The target is a Rieske domain-containing protein.

Its sequence is: MMPEWLDVGAETDIPLRGARTVKVAGGEEIALFRTGAGTVYALVNACPHKAGPLSQGIVHGDSVTCPLHNWVISLATGEAQGADKGCTPTIPLRVASGRVLICRQSTLGLAA

Our starting antibody Fv is: VH: QVQLQESGPGLVKPSQTLSLTCSFSGFSLDTKYLAVGWIRQPSGKGLEWLAYIYSDDKIYYNPSLKSRLTISKDTSKNQVSLKITSVTAADTAVYFCARLIIGNIAYWGQGTLVTVSS VL: DIQMTQSTSSLSASVGDRVTITCRASQRIDDFLAWYQQKPGKAVKLLIYYANKLLSGVPSRFSGSGSGTDYTLTISSLQQEDFATYFCQQSYDFPHTFGQGTKLEIK

Backbone model:
Amino acid sequence: MMPEWLDVGAETDIPLRGARTVKVAGGEEIALFRTGAGTVYALVNACPHKAGPLSQGIVHGDSVTCPLHNWVISLATGEAQGADKGCTPTIPLRVASGRVLICRQSTLGLAA
Amino acid sequence: QVQLQESGPGLVKPSQTLSLTCSFSGFSLDTKYLAVGWIRQPSGKGLEWLAYIYSDDKIYYNPSLKSRLTISKDTSKNQVSLKITSVTAADTAVYFCARLIIGNIAYWGQGTLVTVSS
Amino acid sequence: DIQMTQSTSSLSASVGDRVTITCRASQRIDDFLAWYQQKPGKAVKLLIYYANKLLSGVPSRFSGSGSGTDYTLTISSLQQEDFATYFCQQSYDFPHTFGQGTKLEIK
Repeated sequence: MMPEWLDVGAETDIPLRGARTVKVAGGEEIALFRTGAGTVYALVNACPHKAGPLSQGIVHGDSVTCPLHNWVISLATGEAQGADKGCTPTIPLRVASGRVLICRQSTLGLAA
Repeated sequence: QVQLQESGPGLVKPSQTLSLTCSFSGFSLDTKYLAVGWIRQPSGKGLEWLAYIYSDDKIYYNPSLKSRLTISKDTSKNQVSLKITSVTAADTAVYFCARLIIGNIAYWGQGTLVTVSS
Repeated sequence: DIQMTQSTSSLSASVGDRVTITCRASQRIDDFLAWYQQKPGKAVKLLIYYANKLLSGVPSRFSGSGSGTDYTLTISSLQQEDFATYFCQQSYDFPHTFGQGTKLEIK
């Protein structure tokens, strides 16, 4: 099935080593991360542990540390690292011409 | 129906500023994640992208022309304008207004010819 | 800048022929490629976006294929109204660049 790409804003509106949030109508709040290397990732904005907002965490390398209980989550896979267990959904993402595109079907599938 | 129509001077003298206006209907630039922009085509030549302006106020210029270009929008009038300063004969072209949907130029105006001549 | 090359500037073909037009990018553009049709005195029309997606209302005889740097537009059975110039364009990175065009002439 062809993905439905949604333009969710400029890549440069995501702070380096930081995040911004996007709410897709009918779907979950999504955290958009930009690493120090400039790589962009999209995850559901909820830590696997007690749903803490990942967008408020500390971005380091390709990971984010959740602000509530310091779980380290891989931005590429959404998986908790180390001894912690859990996963938050990742959202397929492309960057083209300075714009961030996310797959709407993936956001709807998660909500279903 | 989405429609775009270019308006321009027809003839401009060298060294002057070329001003173009795109009037559009069937959509509004207050809708998120849309862009309107300008592409030109000199006679018998290929297409050249000039500039886009997005509904979120991001502006993208062709780097080879950036110092001479200014794009702006008037959302209440459904208009986008382009200015090109210090024109030469190389700026003679058909100028198209276009709307982008998700990076694709889905709707084009009919084009307006601008000739730069003494 | 990403250079788009259409190696053939002009093709001659007959009604009913299968026609293929090629486009090469100077680097990978990850399917951010569109095909346009331009006829004299008419507005430019988008035919194909994302390399192989047919825009609604475009006849099914048009198709796109390719990936990475190499892309093709195919017209499976050429019609008289398909006599036009065809441009590819990448939207992967700025500046958005076009191929120089391929003029399709009917024999």

Every structure and outcome here is computed, so statements about binding describe the quality of a predicted interface, untested by experiment.

We begin with three mutations, numbered sequentially along each chain: heavy Lys58 to Arg, heavy Ile102 to Trp and light Phe32 to Ser. Together they are predicted to diminish binding. Neither this mutant nor the starting antibody can be placed reliably on the target, so contacts offer no explanation. The start remains our baseline, the best design so far, on which each new mutant is built.

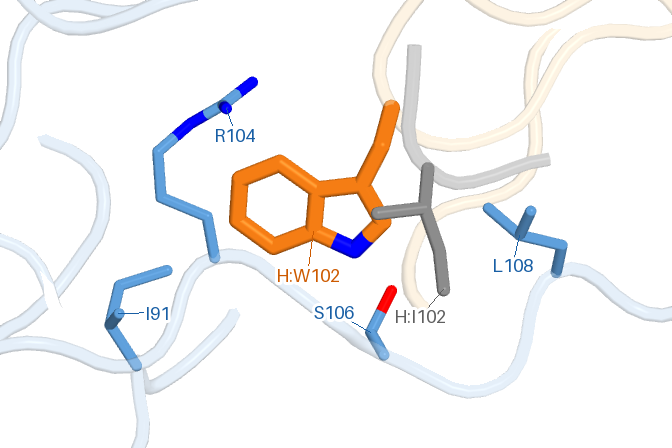
Heavy Ile102 to Trp, with the old binder laid onto the new pose, the old side chain gray, the new one orange, and target Ile91, Arg104, Ser106 and Leu108 blue. Here and below, any dashes link polar atoms that lie close in one sampled model; the discussion ignores those that don't recur across predictions.

Now take heavy Lys58 to Met, alone, in CDR-H2. This is also predicted to diminish binding. Methionine keeps a long, flexible side chain and drops the positive charge, but with the pose still uncertain, we cannot tie the result to any target residue.

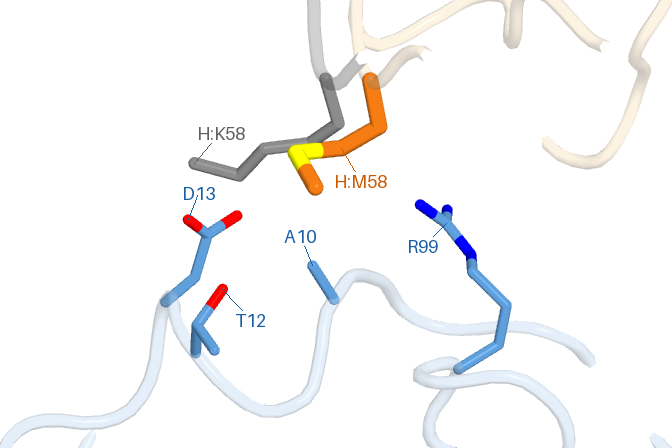
Heavy Lys58 to Met, with target Ala10, Thr12, Asp13 and Arg99.

Over in CDR-L2, we have light Lys53 to His, which is predicted to boost binding. The antibody now takes up a well-defined pose, with the histidine against target Met2. A compact, mostly neutral ring may suit that methionine better than a charged lysine, although we have no dependable lysine contacts to compare. This mutant becomes the baseline.

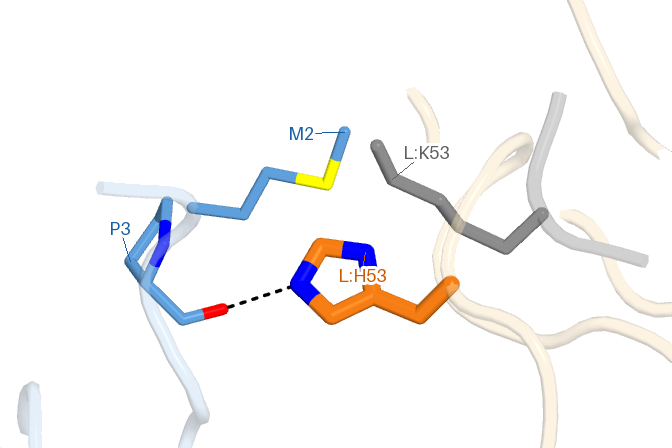
Light Lys53 to His, with target Met2 and Pro3.

Next comes light Phe32 to Glu, in CDR-L1. It is predicted to diminish binding sharply. In the baseline, the phenylalanine lies against target Arg94, Ala96 and Leu101; with glutamate, the pose becomes uncertain. An acid might look attractive beside an arginine, but it is probably a poor partner for the nonpolar alanine and leucine.

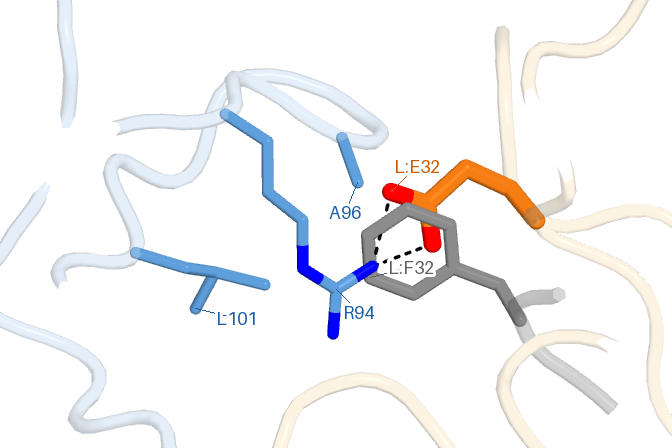
Light Phe32 to Glu, with target Arg94, Ala96 and Leu101.

What about heavy Tyr33 to Phe, heavy Ile102 to Leu and light Tyr92 to Ala together? The combination is predicted to diminish binding greatly. In the baseline, heavy Tyr33 covers target Asp7, Val8 and Gly9, heavy Ile102 meets target Trp5, and light Tyr92 hydrogen-bonds through its backbone to target Ser97. The mutant has no reliable placement. Alanine could in principle make those backbone bonds, and the other mutations look conservative, so no single culprit stands out.

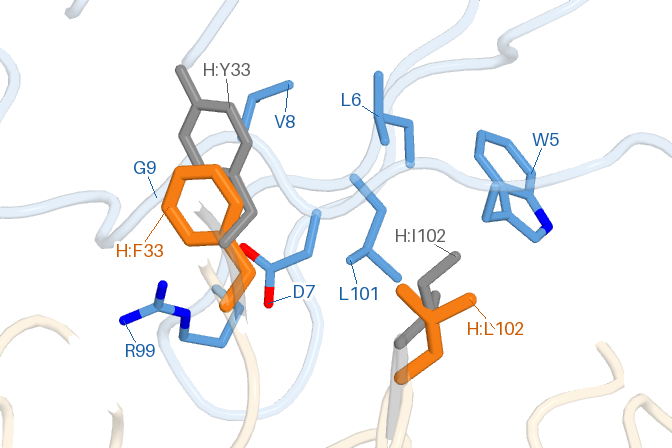
Heavy Tyr33 to Phe and Ile102 to Leu, with target Trp5 through Gly9, Arg99 and Leu101.

Another mutant combines heavy Tyr33 to Phe, heavy Tyr54 to Glu and heavy Ile102 to Met. It too is predicted to diminish binding by a wide margin. All three heavy CDRs change at once, including the CDR-H2 tyrosine that rests against target Arg99, and the pose is no longer clear. This mutant alone cannot tell us which change matters.

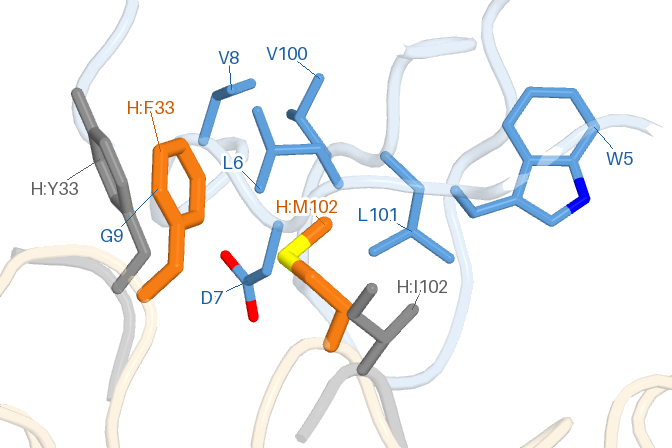
Heavy Tyr33 to Phe and Ile102 to Met, laid onto the baseline pose, with target Trp5 through Gly9, Val100 and Leu101.

Here is heavy Tyr33 to Leu by itself, in CDR-H1. Predicted binding is essentially unchanged. Leucine still touches target Asp7 and Val8, though not Gly9, and heavy Tyr60 loses its packing against target Arg99. Apparently a sizeable nonpolar side chain can do much of this job without a ring or hydroxyl. With nothing gained, the baseline keeps tyrosine.

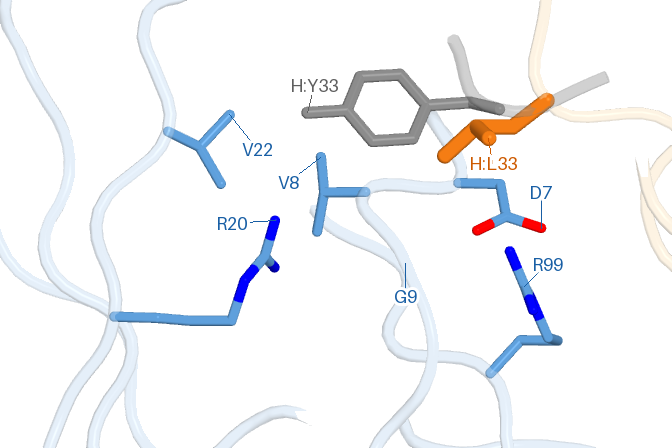
Heavy Tyr33 to Leu, with target Asp7, Val8, Gly9, Arg20, Val22 and Arg99.

Back in CDR-H2, heavy Tyr54 to Gln is predicted to diminish binding severely. The ring that lies against target Arg99 is gone, and the antibody can no longer be placed with confidence. An aromatic ring offers arginine a broad, flat surface, which a flexible amide probably cannot match.

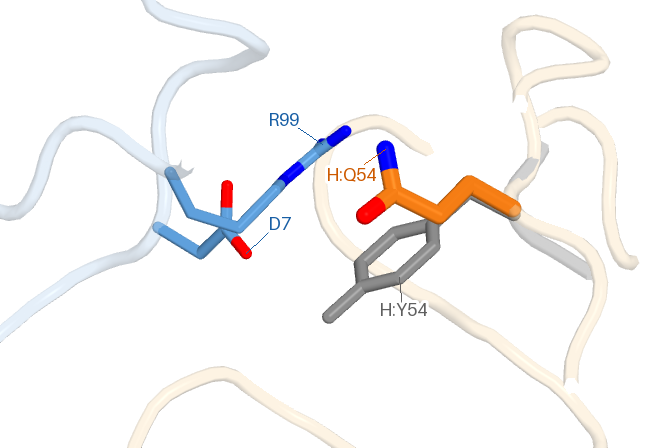
Heavy Tyr54 to Gln, laid onto the baseline pose, with target Asp7 and Arg99.

At the same position, consider heavy Tyr54 to Glu. Again, the mutation is predicted to diminish binding severely. Glutamate could in principle pair with target Arg99, yet no convincing pose emerges, suggesting that opposite charge is no substitute for the ring. This mutation alone is also enough to produce the kind of drop seen in the triple mutant that contains it.

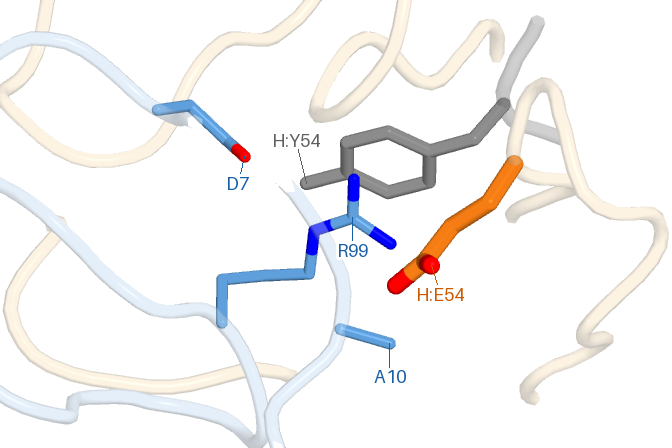
Heavy Tyr54 to Glu, laid onto the baseline pose, with target Asp7, Ala10 and Arg99.

We return to CDR-L1 for light Phe32 to Thr, which is predicted to diminish binding strongly. The packing against target Arg94, Ala96 and Leu101 gives way to an uncertain pose. Threonine is neutral, so charge cannot explain both this result and the glutamate one. The likelier common cause is the loss of a large hydrophobic ring.

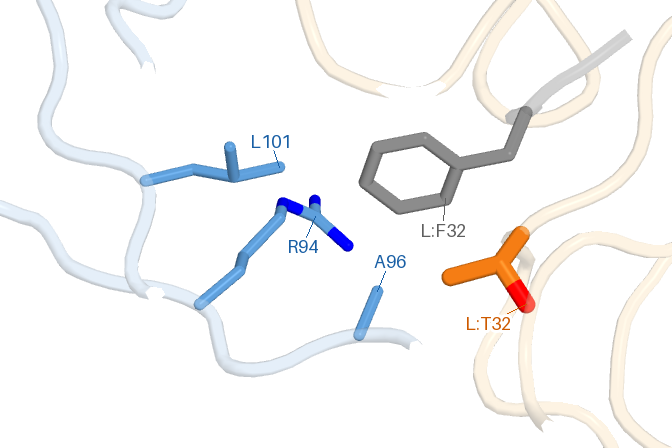
Light Phe32 to Thr, with target Arg94, Ala96 and Leu101.

In CDR-L3, one mutant carries light Ser91 to Asp, Tyr92 to Leu and Phe94 to Arg. These are predicted to diminish binding steeply. All three original residues converge on target Ser97, the first two through backbone hydrogen bonds and the phenylalanine through packing. The mutant's placement is unresolved. New charges and lost rings may disturb the loop's fit around that serine, but we cannot separate their effects.

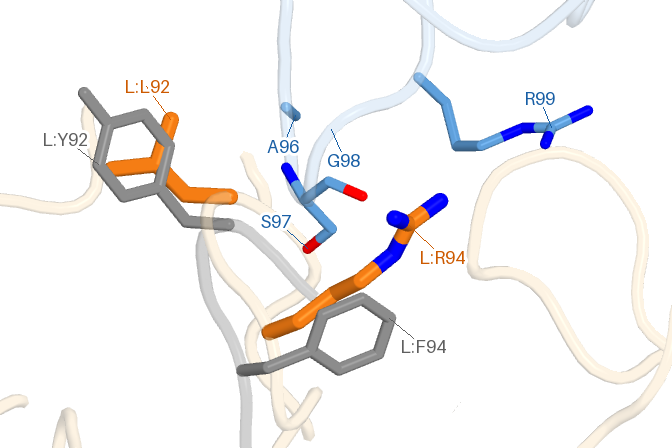
Light Tyr92 to Leu and Phe94 to Arg, laid onto the baseline pose, with target Ala96 through Arg99.

Now consider heavy Asp56 to Glu, heavy Ile102 to Ala and heavy Gly103 to Leu. This set is predicted to boost binding greatly, and it becomes the baseline. In CDR-H2, heavy Asp56 forms a salt bridge with target Arg99 but sits near the like charge of target Asp13. The longer glutamate keeps the bridge without that close approach.

In CDR-H3, heavy position 102 trades its contact with target Trp5 for one with Pro3. Heavy Leu103 reaches target Ala96, Ser97 and Arg99, where glycine makes no consistent contact. Elsewhere, heavy Ile101 and light Leu55 pick up target Met1, and light His53 gains a hydrogen bond to target Glu4. Less repulsion and fuller packing are both plausible reasons, but the mutations arrive together, so none can claim the credit.

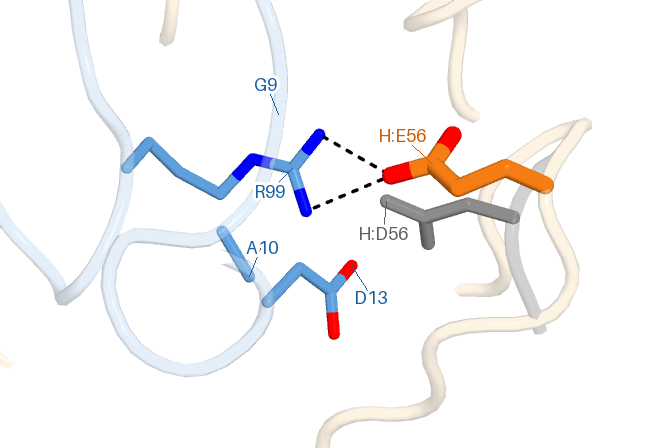
Heavy Asp56 to Glu, with target Gly9, Ala10, Asp13 and Arg99.

On this baseline, light Asp30 to Arg reverses a charge in CDR-L1. It is predicted to leave binding about where it is. Both residues hydrogen-bond to target Arg94 through their backbone, which probably explains why the side chain matters so little. The aspartate stays.

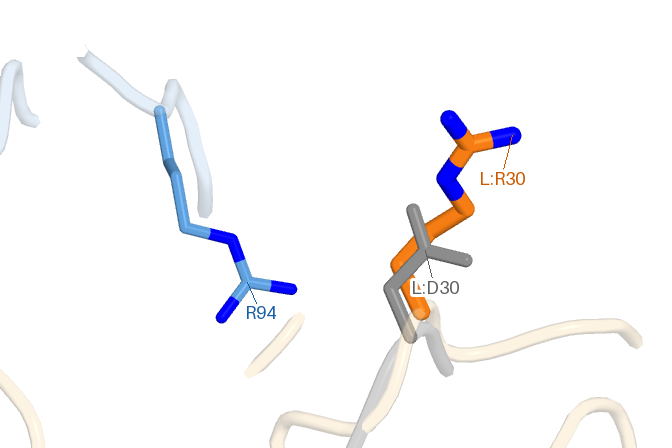
Light Asp30 to Arg, with target Arg94.

Two residues along, light Phe32 to Asp is predicted to diminish binding. Aspartate does form a salt bridge with target Arg94, and light Tyr50 comes to rest against that arginine too. But the ring's packing against target Arg94, Ala96 and Leu101 disappears, while heavy Ile101 and Ala102 lose target Met1 and Pro3, respectively. The new charge pair seems not to repay the lost nonpolar contact, and we keep phenylalanine.

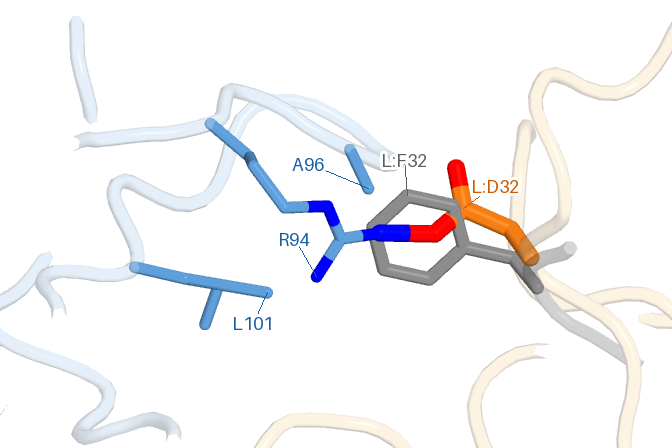
Light Phe32 to Asp, with target Arg94, Ala96 and Leu101.

Heavy Lys58 to Asp reverses a charge in CDR-H2, and predicted binding holds roughly steady. Lysine touches target Ala10 and forms a salt bridge with target Asp13. Aspartate instead pairs with target Arg99 while sitting close to Asp13, and heavy Ile101 and light Leu55 let go of target Met1. The new bridge may offset those costs. The baseline retains lysine.

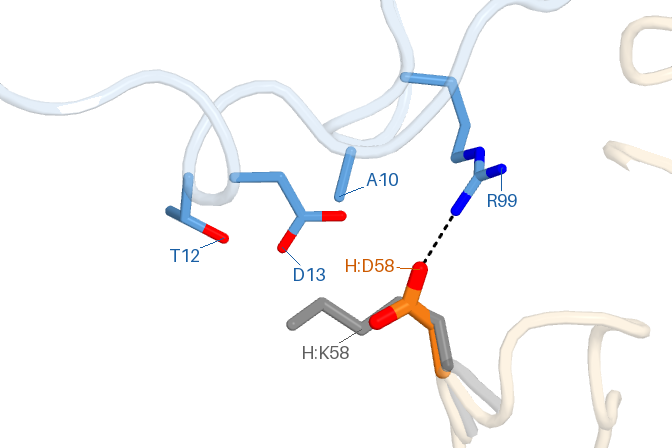
Heavy Lys58 to Asp, with target Ala10, Thr12, Asp13 and Arg99.

Next we have heavy Lys32 to Ser, heavy Glu56 to Asp and heavy Ala102 to Pro. The trio is predicted to diminish binding and is not kept. Heavy position 32 has no lasting target contact either way. Heavy Asp56 keeps the bridge to target Arg99 but is once more near target Asp13, and the proline touches target Asp7 instead of Pro3. Light His53 gains target Met2, while heavy Ile101 loses target Met1 and heavy Leu103 loses target Ser97 and Arg99. Renewed repulsion, a reshaped CDR-H3, or both could be responsible.

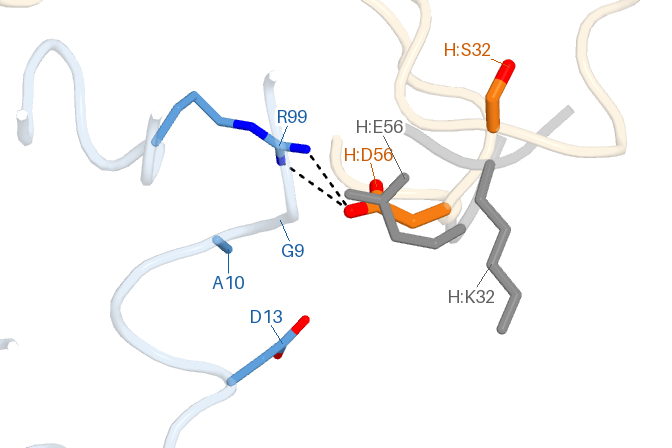
Heavy Glu56 to Asp and Lys32 to Ser, with target Gly9, Ala10, Asp13 and Arg99.

How about heavy Lys58 to Thr, heavy Leu103 to Gln and light His96 to Leu? This mutant is predicted to diminish binding. It gives up the lysine's salt bridge to target Asp13, the leucine's packing against target Ala96, Ser97 and Arg99, and the histidine's hydrogen bond from CDR-L3 to target Ser97. Each replacement only grazes the target. Light His53 gains target Met2, but heavy Tyr60 loses a hydrogen bond to target Arg99, and CDR-H3 loses target Met1 and Pro3. The cost may be spread across these changes, and the baseline stands.

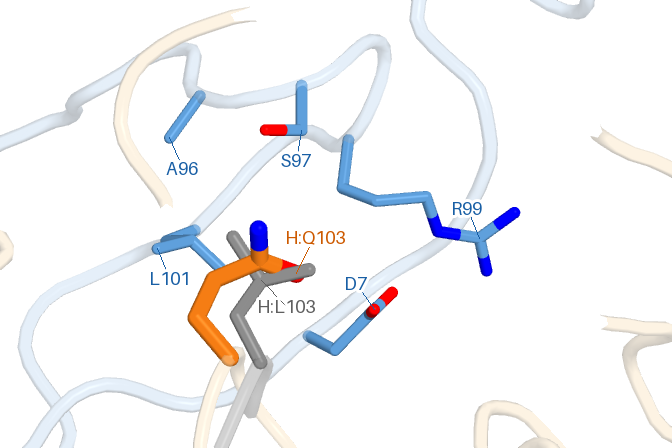
Heavy Leu103 to Gln, with target Asp7, Ala96, Ser97, Arg99 and Leu101.

In CDR-L2, light Leu55 to Gln is predicted to boost binding, and it is carried forward. Leucine touches target Met1, whereas glutamine has no regular target partner, so its own contacts do not explain the gain. Nearby, light Tyr49 in the framework now packs against and hydrogen-bonds to target Glu4, and light Asn52 meets target Met2. Meanwhile, light His53 loses its bond to target Glu4, and heavy Ile101 and Ala102 lose target Met1 and Pro3. The target's N-terminal segment may be settling more favorably against the light chain.

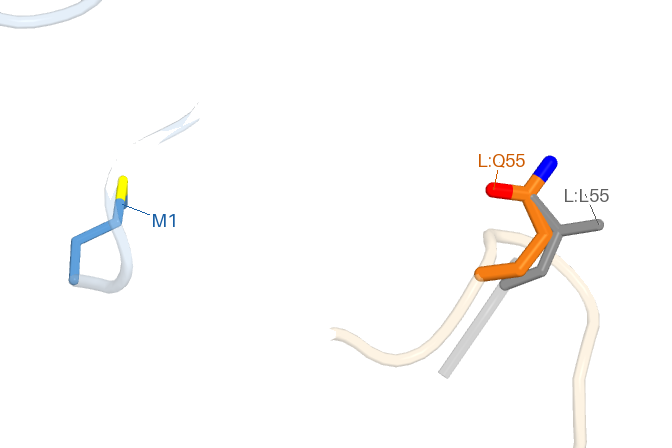
Light Leu55 to Gln, with target Met1.

That mutant is the best design overall. It carries heavy Asp56 to Glu, Ile102 to Ala and Gly103 to Leu, with light Lys53 to His and Leu55 to Gln. Together, these are predicted to boost binding greatly over the start.

Its sequence is: VH: QVQLQESGPGLVKPSQTLSLTCSFSGFSLDTKYLAVGWIRQPSGKGLEWLAYIYSEDKIYYNPSLKSRLTISKDTSKNQVSLKITSVTAADTAVYFCARLIALNIAYWGQGTLVTVSS VL: DIQMTQSTSSLSASVGDRVTITCRASQRIDDFLAWYQQKPGKAVKLLIYYANHLQSGVPSRFSGSGSGTDYTLTISSLQQEDFATYFCQQSYDFPHTFGQGTKLEIK

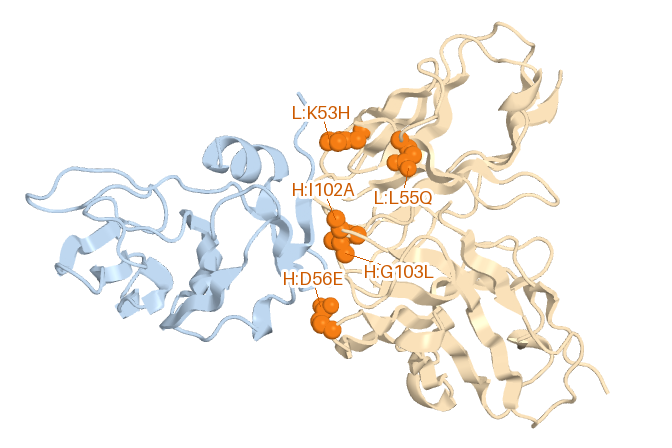
The whole final complex, with the target pale blue, the binder pale orange and the side chains that differ from the start as orange spheres.

So what does this target want from a binder? The predictions favor two aromatic anchors: light Phe32 against target Arg94, Ala96 and Leu101, and heavy Tyr54 against target Arg99. They also favor an intact CDR-L3 around target Ser97, with backbone hydrogen bonds from light Ser91, Tyr92 and Asp93, packing from light Phe94 and a hydrogen bond from light His96.

On the heavy chain, they favor a set of three: an acid at 56 that reaches target Arg99 while avoiding target Asp13, a small residue at 102, and a hydrophobic one at 103 against target Ala96 and Ser97. Near the target's N-terminus, they prefer histidine at light 53, touching target Met2 and hydrogen-bonding to the backbone of target Pro3, and polar glutamine over leucine at light 55.

There is some freedom elsewhere. Light 30 accepts arginine, heavy 58 accepts either lysine or aspartate with a salt bridge, and heavy 33 accepts leucine on an earlier baseline, though its tyrosine hydrogen-bonds to target Arg20 in the final design. What the predictions most consistently warn against is trading either aromatic anchor for a smaller polar or acidic side chain, even when a target arginine sits right beside it.